Biochemist: An arginine stands among the hydrophobic side chains on one face of our target, DNA mismatch repair protein MutT from Gammaproteobacteria.

The target is: MQYDLNHHIEITAQAAGAVIFNEQNEVLLVKEMLGSKKGLWHIPSGSVEKDEFPVNTAEREVKEETGLTLTLNHYLNTYVGRFDDGELVLRHVWFSTYPTDQAVLPSFSDEIDCARFFSREEVIALCKEKKLRMHHTMLMIEDGFAFIHQKRLNKEQTWCISP

The starting minibinder is: RLTKTELEIAIEAMEKKIAGFTDALENNPDLSDEEREFLSEDLIGNIRARESLKRTYKNGEYVEQ

Computed backbone of the complex, before any changes:
């Protein structure tokens, strides 16, 4: 059986978001206000609209859900997800740091209850309590933690090792 | 559209996930029933996504940068 005999997985089923870290290595999450996912946490993200580049989707959704205006320059990873109807979606994720000159002010959307920073330990607790929005939300967050940990370790080593 | 480099990274990510999911399903006896269901459902999805991304790459459907 061949997996790709057709075009069932088209790029039109895409979403984009960002893992955003502050200086304390905490990740910014947003909490669902409505629907079957009410009370569950995830990264700021949403569906790619027609003629929109995924990075611009991620920037737009970050602004809408957290109030932050970011330019997302570091692509992190792509993950496979599913809509509630079972259709596949590609979820593209960028990495960013929190700009200290901005406040986190969730948009005036009824869909997001709040936005706040979580430590890695707090995210693990959320995962164990099944308070993360989807099974692979933890994978996205862990990839972000791994990247920021290595990035900040390399910065310290550069001072000691730099030619 | 992703940039060419982002699309290459995405394809590599799919390859690594497919390899990791396959290895876990074949070789990790400690997986819970929930973890096995998650990995099994996502393995097929990741294979399909990889092939779609590879087709996109072959067709030049990316931003040059």
């Amino acid at each position: 059986m061949q997996y790709d005999l057709n075009h069932h997985i088209e790029i039109t089923a895409q979403a984009a978001g960002a893992v955003i870290f502050n200086e304390q290595n905490e990740v910014l999450l947003v909490k669902e206000m409505l629907g079957s996912k009410k009370g569950l946490w995830h990264i700021p993200s949403g569906s790619v609209e027609k003629d929109e580049f995924p990075v611009n989707t991620a920037e737009r959704e970050v602004k809408e859900e957290t109030g932050l205006t970011l330019t997302l320059n570091h692509y992190l990873n792509t993950y496979v997800g599913r809509f509630d109807d079972g259709e596949l979606v590609l979820r593209h994720v960028w990495f960013s740091t929190y700009p200290t000159d901005q406040a986190v002010l969730p948009s005036f959307s009824d869909e997001i209850d709040c936005a706040r920073f979580f430590s890695r330990e707090e995210v693990i607790a959320l995962c164990k309590e099944k308070k993360l929005r989807m099974h692979h939300t933890m994978l996205m967050i862990e990839d972000g933690f791994a990247f920021i940990h290595q990035k900040r370790l390399n910065k310290e080593q550069t001072w000691c090792i730099s030619p | 559209r992703l940039t060419k480099t982002e699309l290459e990274i995405a394809i590599e990510a799919m390859e690594k996930k497919i390899a990791g999911f396959t290895d876990a399903l074949e070789n990790n006896p400690d997986l819970s029933d929930e973890e096995r269901e998650f990995l099994s459902e996502d393995l097929i999805g990741n294979i399909r996504a990889r092939e779609s991304l590879k087709r996109t790459y072959k067709n030049g459907e990316y931003v040059e940068q």

Structural biologist: All the structures and outcomes here are computed predictions, untested by experiment.

Biochemist: Are binder mutations E6D and I47V bad news for binding?

Structural biologist: Yes, predicted binding suffers. E6, on helix 1, rests against target Y75, which aspartate may struggle to reach. I47 has no consistent partner, and the mutant cannot be placed reliably.

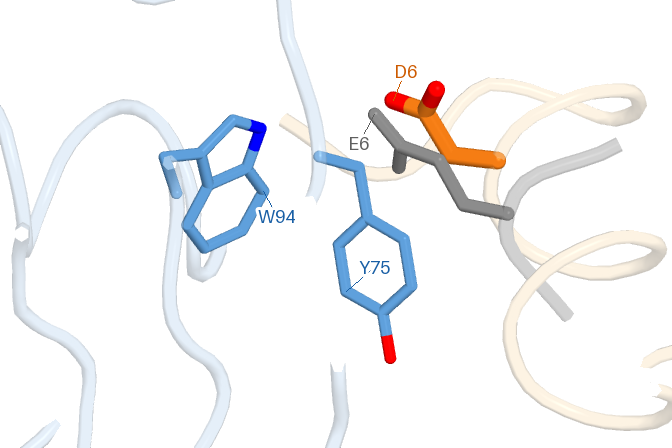
E6D near target Y75 and W94, with the old side chain gray, the new orange and target residues blue. These views use one predicted model apiece and draw its polar contacts as dashes; only those that persist from model to model count as bonds in the text.

Biochemist: Would A10R with K17A hurt?

Structural biologist: Yes, it's predicted to hurt, leaving the pose uncertain. Alanine cannot make K17's hydrogen bond to the target's T78 backbone, and arginine may crowd position 10.

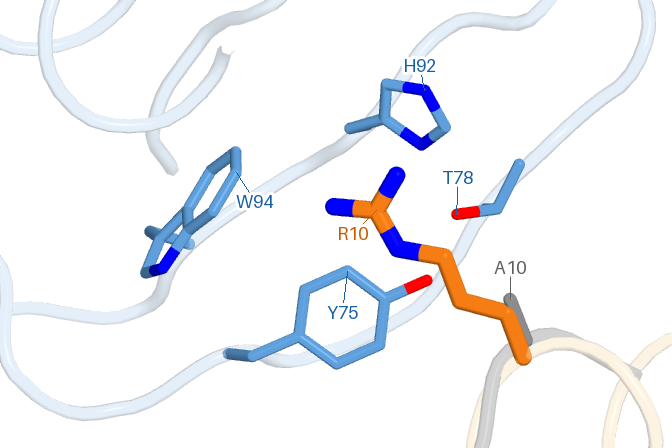
A10R overlaid on the earlier pose, near target Y75 and T78.

Biochemist: Is the binder improved by E41H and S52T?

Structural biologist: It appears not; modelled binding worsens, with no dependable pose. E41 bonds to target R82 through its backbone, which histidine also has, so the cause is unclear.

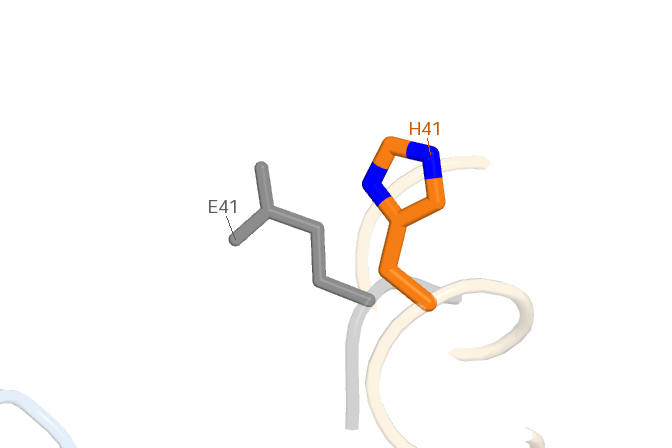
E41H, with no target residue close enough to draw.

Biochemist: Are F21Y and G45D bad news?

Structural biologist: No, predicted binding rises, making this the running best. On helix 2, D45 forms a salt bridge with target R82 and lies against V80 and L88, which glycine only grazes. Y21 merely brushes target L139, so aspartate probably matters more, though neither is isolated here.

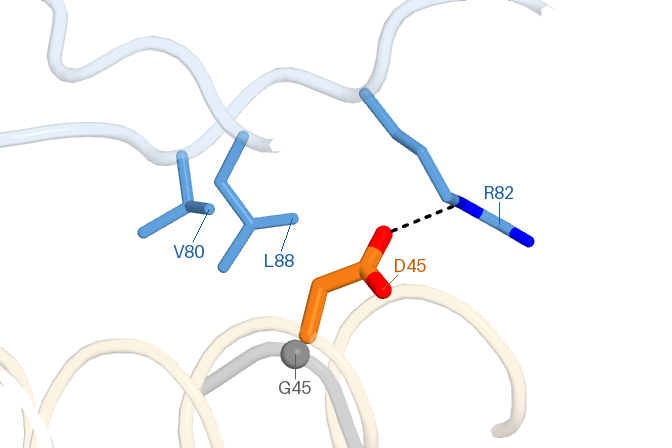
G45D beside target V80, R82 and L88.

Biochemist: Would Y21F with R55V weaken its hold?

Structural biologist: No, it should help greatly, and both carry forward. Neither new residue touches the target steadily, so local contacts don't explain it. Elsewhere, binder L2 regains target W94 and S52 bonds to the target's I11 backbone, while K17 loses its hydrogen bond.

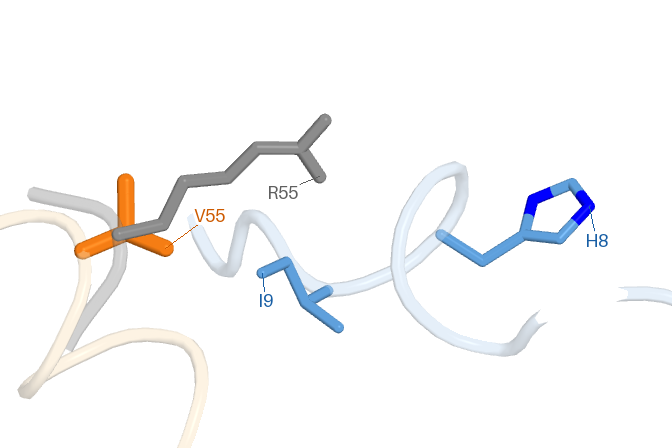
R55V near target H8 and I9.

Biochemist: Does R1M improve things?

Structural biologist: It appears so; computed binding improves, and M1 stays. Both residues only skim target F53 and P54, though an uncharged side chain may suit those nonpolar neighbours better.

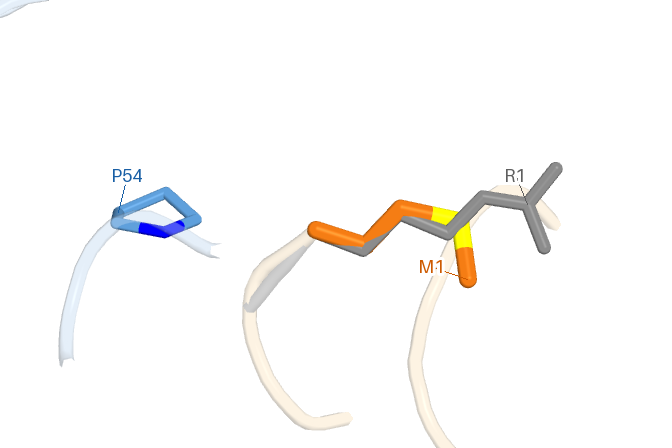
R1M beside target P54.

Biochemist: Do D45Q and N46Y spell trouble?

Structural biologist: Yes, predicted binding falls sharply. Y46 meets target V80, but neutral glutamine gives up the salt bridge to R82, and the binder shifts.

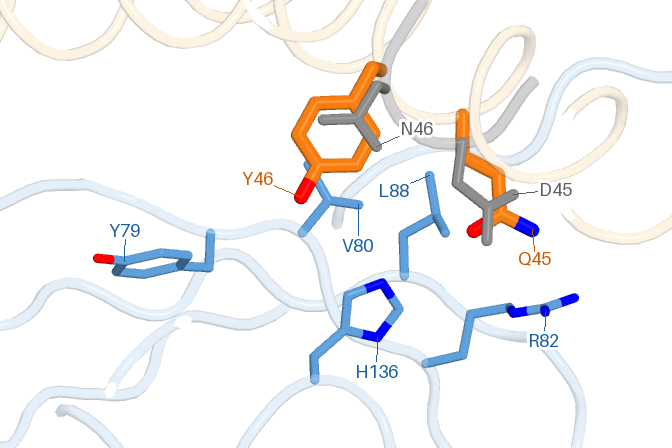
D45Q and N46Y near target V80, R82 and L88.

Biochemist: Would L2H with D45E hurt?

Structural biologist: Yes, badly, and the prediction offers no trustworthy pose. L2 normally nestles against target P54, H92 and W94, where histidine may be too polar. Glutamate keeps the charge but could be too long.

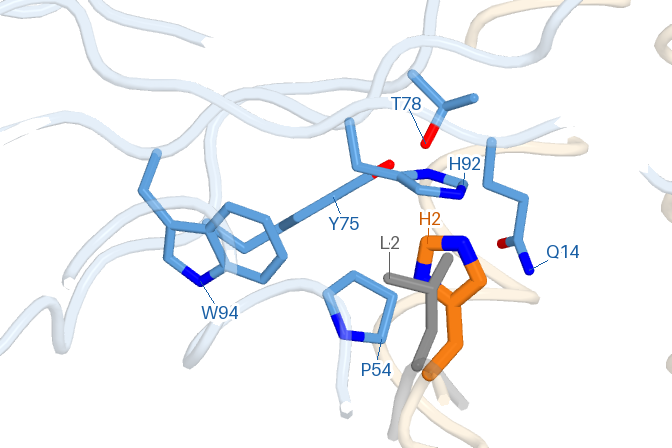
L2H overlaid on the earlier pose, near target P54, H92 and W94.

Biochemist: Are D42Y and S52K an improvement?

Structural biologist: Apparently not; modelled binding is far worse and placement uncertain. Lysine may not fit where S52 hugs target E10 and I11, while tyrosine adds bulk near target H136.

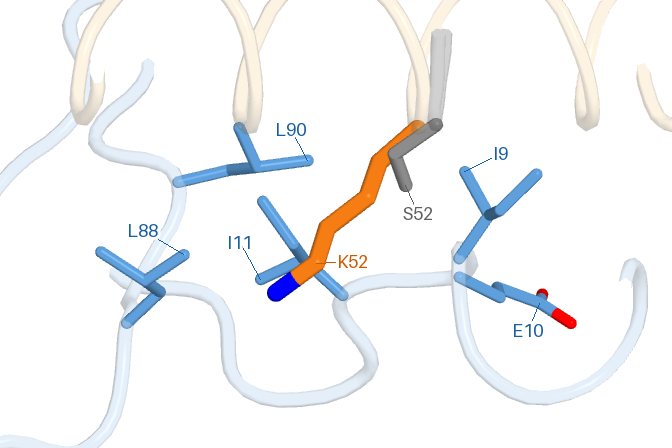
S52K overlaid on the earlier pose, near target E10 and I11.

Biochemist: Is L2V with E34D bad news?

Structural biologist: Yes, predicted binding suffers heavily. The binder shifts, and the shorter valine loses leucine's contacts, only grazing target F53. Position 34 has no steady partner either way, which points toward L2V.

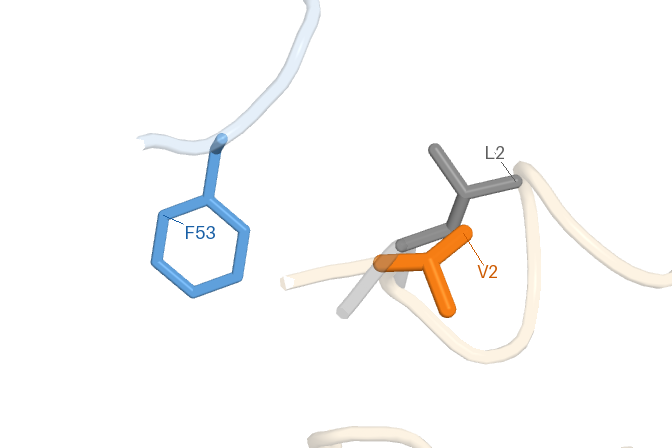
L2V near target F53, with the old binder overlaid on the new pose.

Biochemist: Would A10L and D45H loosen its grip?

Structural biologist: Yes, a large loss is expected. L10 reaches target T78 and H92, but the salt bridge disappears, and in the shifted pose binder L2 leaves H92 and W94.

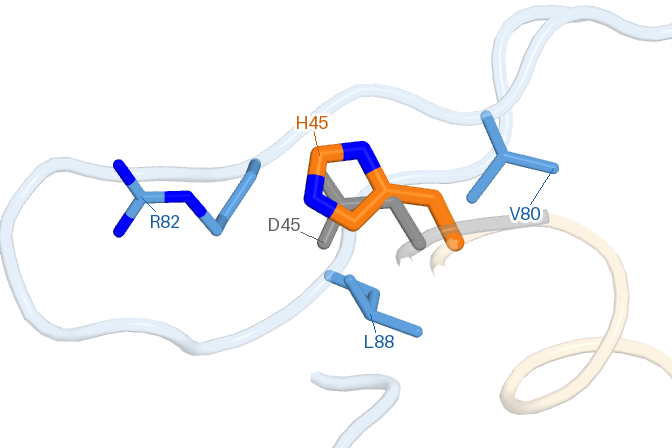
D45H beside target V80, R82 and L88.

Biochemist: Is the binder better with L2Y and E6V?

Structural biologist: It appears not; computed binding worsens. The pose shifts, tyrosine settles against target Q14 and L90, and position 6 loses target Y75. Perhaps the ring is too large for leucine's niche.

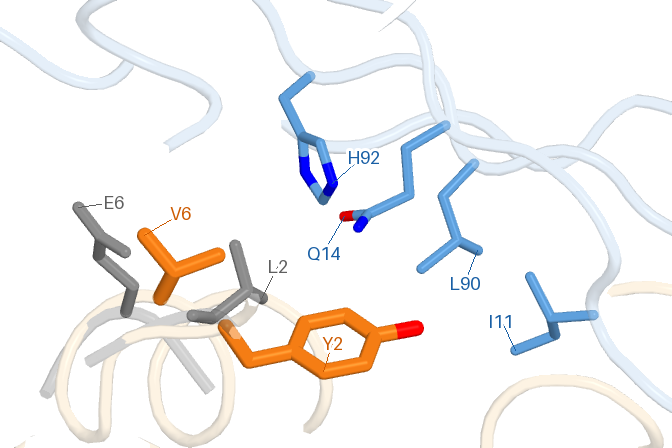
L2Y and E6V near target Q14, L90 and H92, with the old binder overlaid on the new pose.

Biochemist: Is D45L alone bad news?

Structural biologist: Yes, predicted binding drops steeply. Leucine still touches target V80 and R82 but cannot form the salt bridge. This single mutation suggests that hydrophobic contact cannot replace the charge pairing.

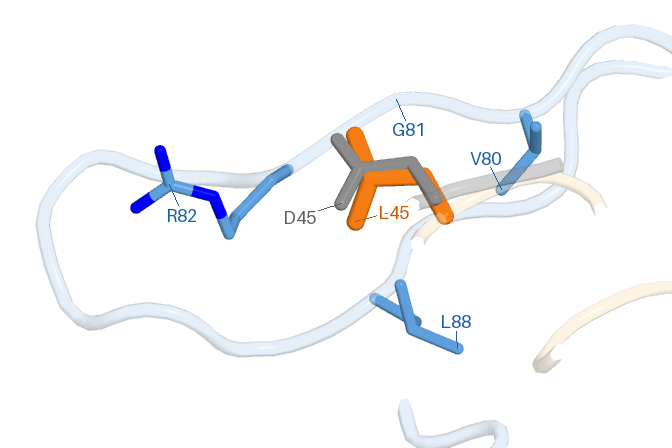
D45L beside target V80, R82 and L88.

Biochemist: Would K17E with E34R hurt?

Structural biologist: Yes, it's predicted to hurt severely. E17 hydrogen-bonds to target H136, but in a different pose, and R34 finds no steady partner. Either charge reversal might disfavor the earlier arrangement.

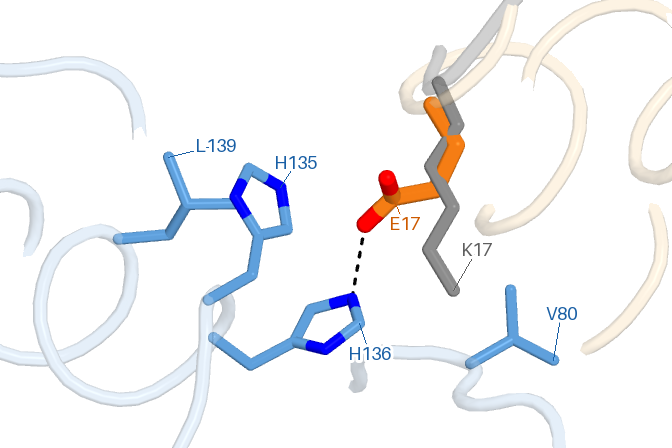
K17E near target H135 and H136, with the old binder overlaid on the new pose.

Biochemist: Do R48A and A49R improve it?

Structural biologist: No, modelled binding is much worse, without a reliable pose. Alanine cannot make R48's hydrogen bonds to the target backbone at H8 and I9, and arginine may overfill A49's place against target V80.

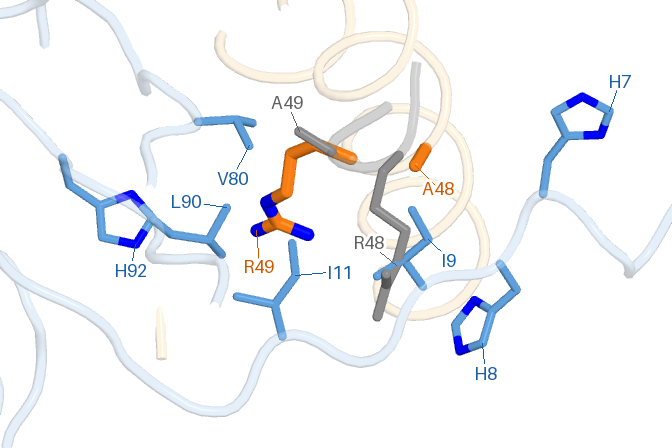
R48A and A49R near target H8, I9 and V80.

Biochemist: Does S52K with L53I spell trouble?

Structural biologist: Yes, predicted binding plunges, and the pose is again unresolved. L53 only brushes target L90. Both mutants containing K52 fare badly, suggesting crowding near target I11, though neither isolates it.

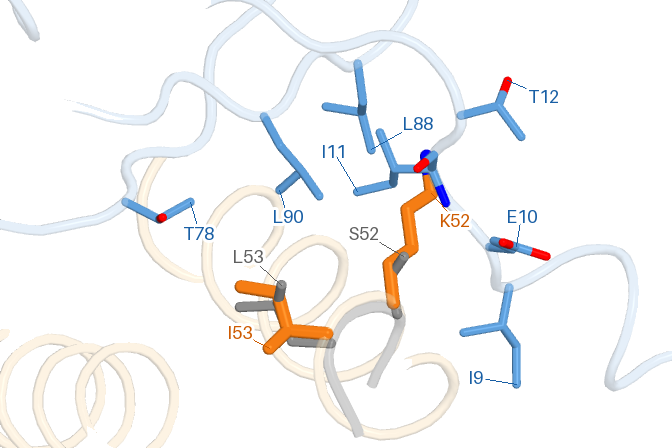
S52K and L53I overlaid on the earlier pose, near target I11 and L90.

Biochemist: Would A10S and M14L hurt?

Structural biologist: Yes, the expected loss is large. S10 hydrogen-bonds to target Y75 and T78, but position 14 trades target T78 and Y79 for V80, and binder L2 loses W94 as the pose shifts. New hydrogen bonds may not repay disturbed packing.

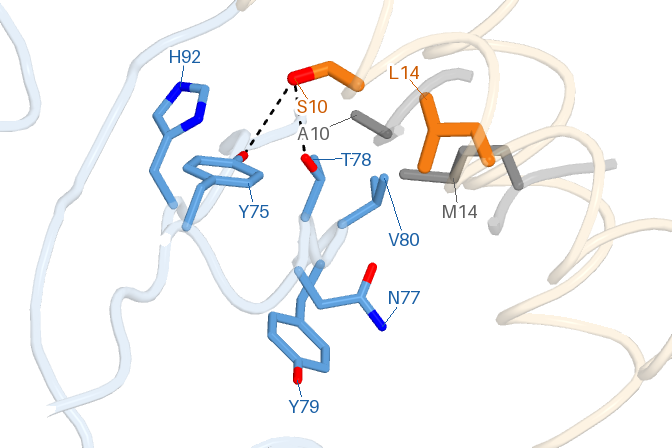
A10S and M14L near target Y75, T78 and V80.

Biochemist: Is the binder improved by A13N and F21Y?

Structural biologist: It appears so; predicted binding rises, and both are kept. N13 hydrogen-bonds to target N77, which alanine hardly reaches, while Y21 again skims target L139. Asparagine seems the likelier contributor, but they change together.

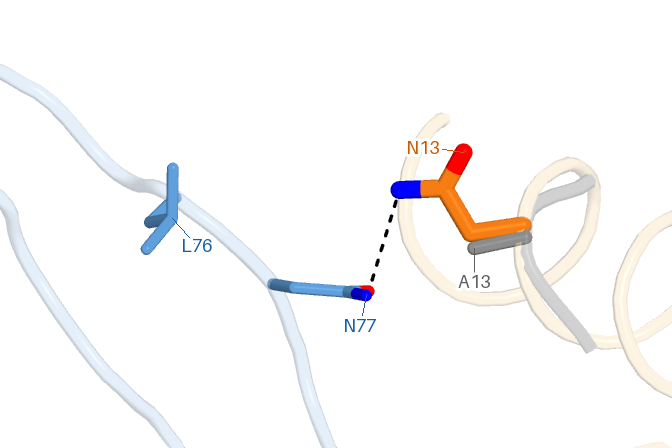
A13N beside target L76 and N77.

Biochemist: Which design is best overall?

Structural biologist: That last mutant, predicted to bind far better than the start. It carries R1M, A13N, F21Y, G45D and R55V: MLTKTELEIAIENMEKKIAGYTDALENNPDLSDEEREFLSEDLIDNIRARESLKVTYKNGEYVEQ

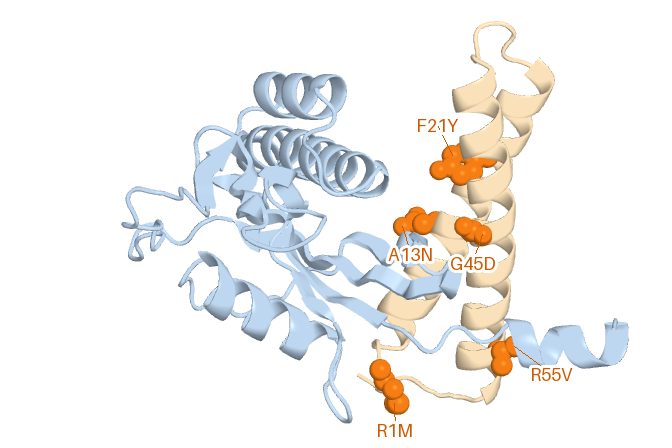
The final complex, with the target pale blue, the binder pale orange and side chains differing from the start as orange spheres.

Biochemist: So what does this target want?

Structural biologist: Most clearly, the predictions favor aspartate at binder position 45, pairing with target R82 beside V80 and L88. From paired mutations, they also favor leucine at 2 against target P54, H92 and W94, a small serine at 52 bonding to the target's I11 backbone, and asparagine at 13 for target N77. Binder E6 and I9 cover target Y75, M14 meets T78, and R48 and A49 sit against L88 and V80.

They disfavor removing the charge at 45 and, less certainly, replacing L2 or putting long, charged side chains at 10, 49 or 52. Added contacts tend not to pay when they displace the existing anchors.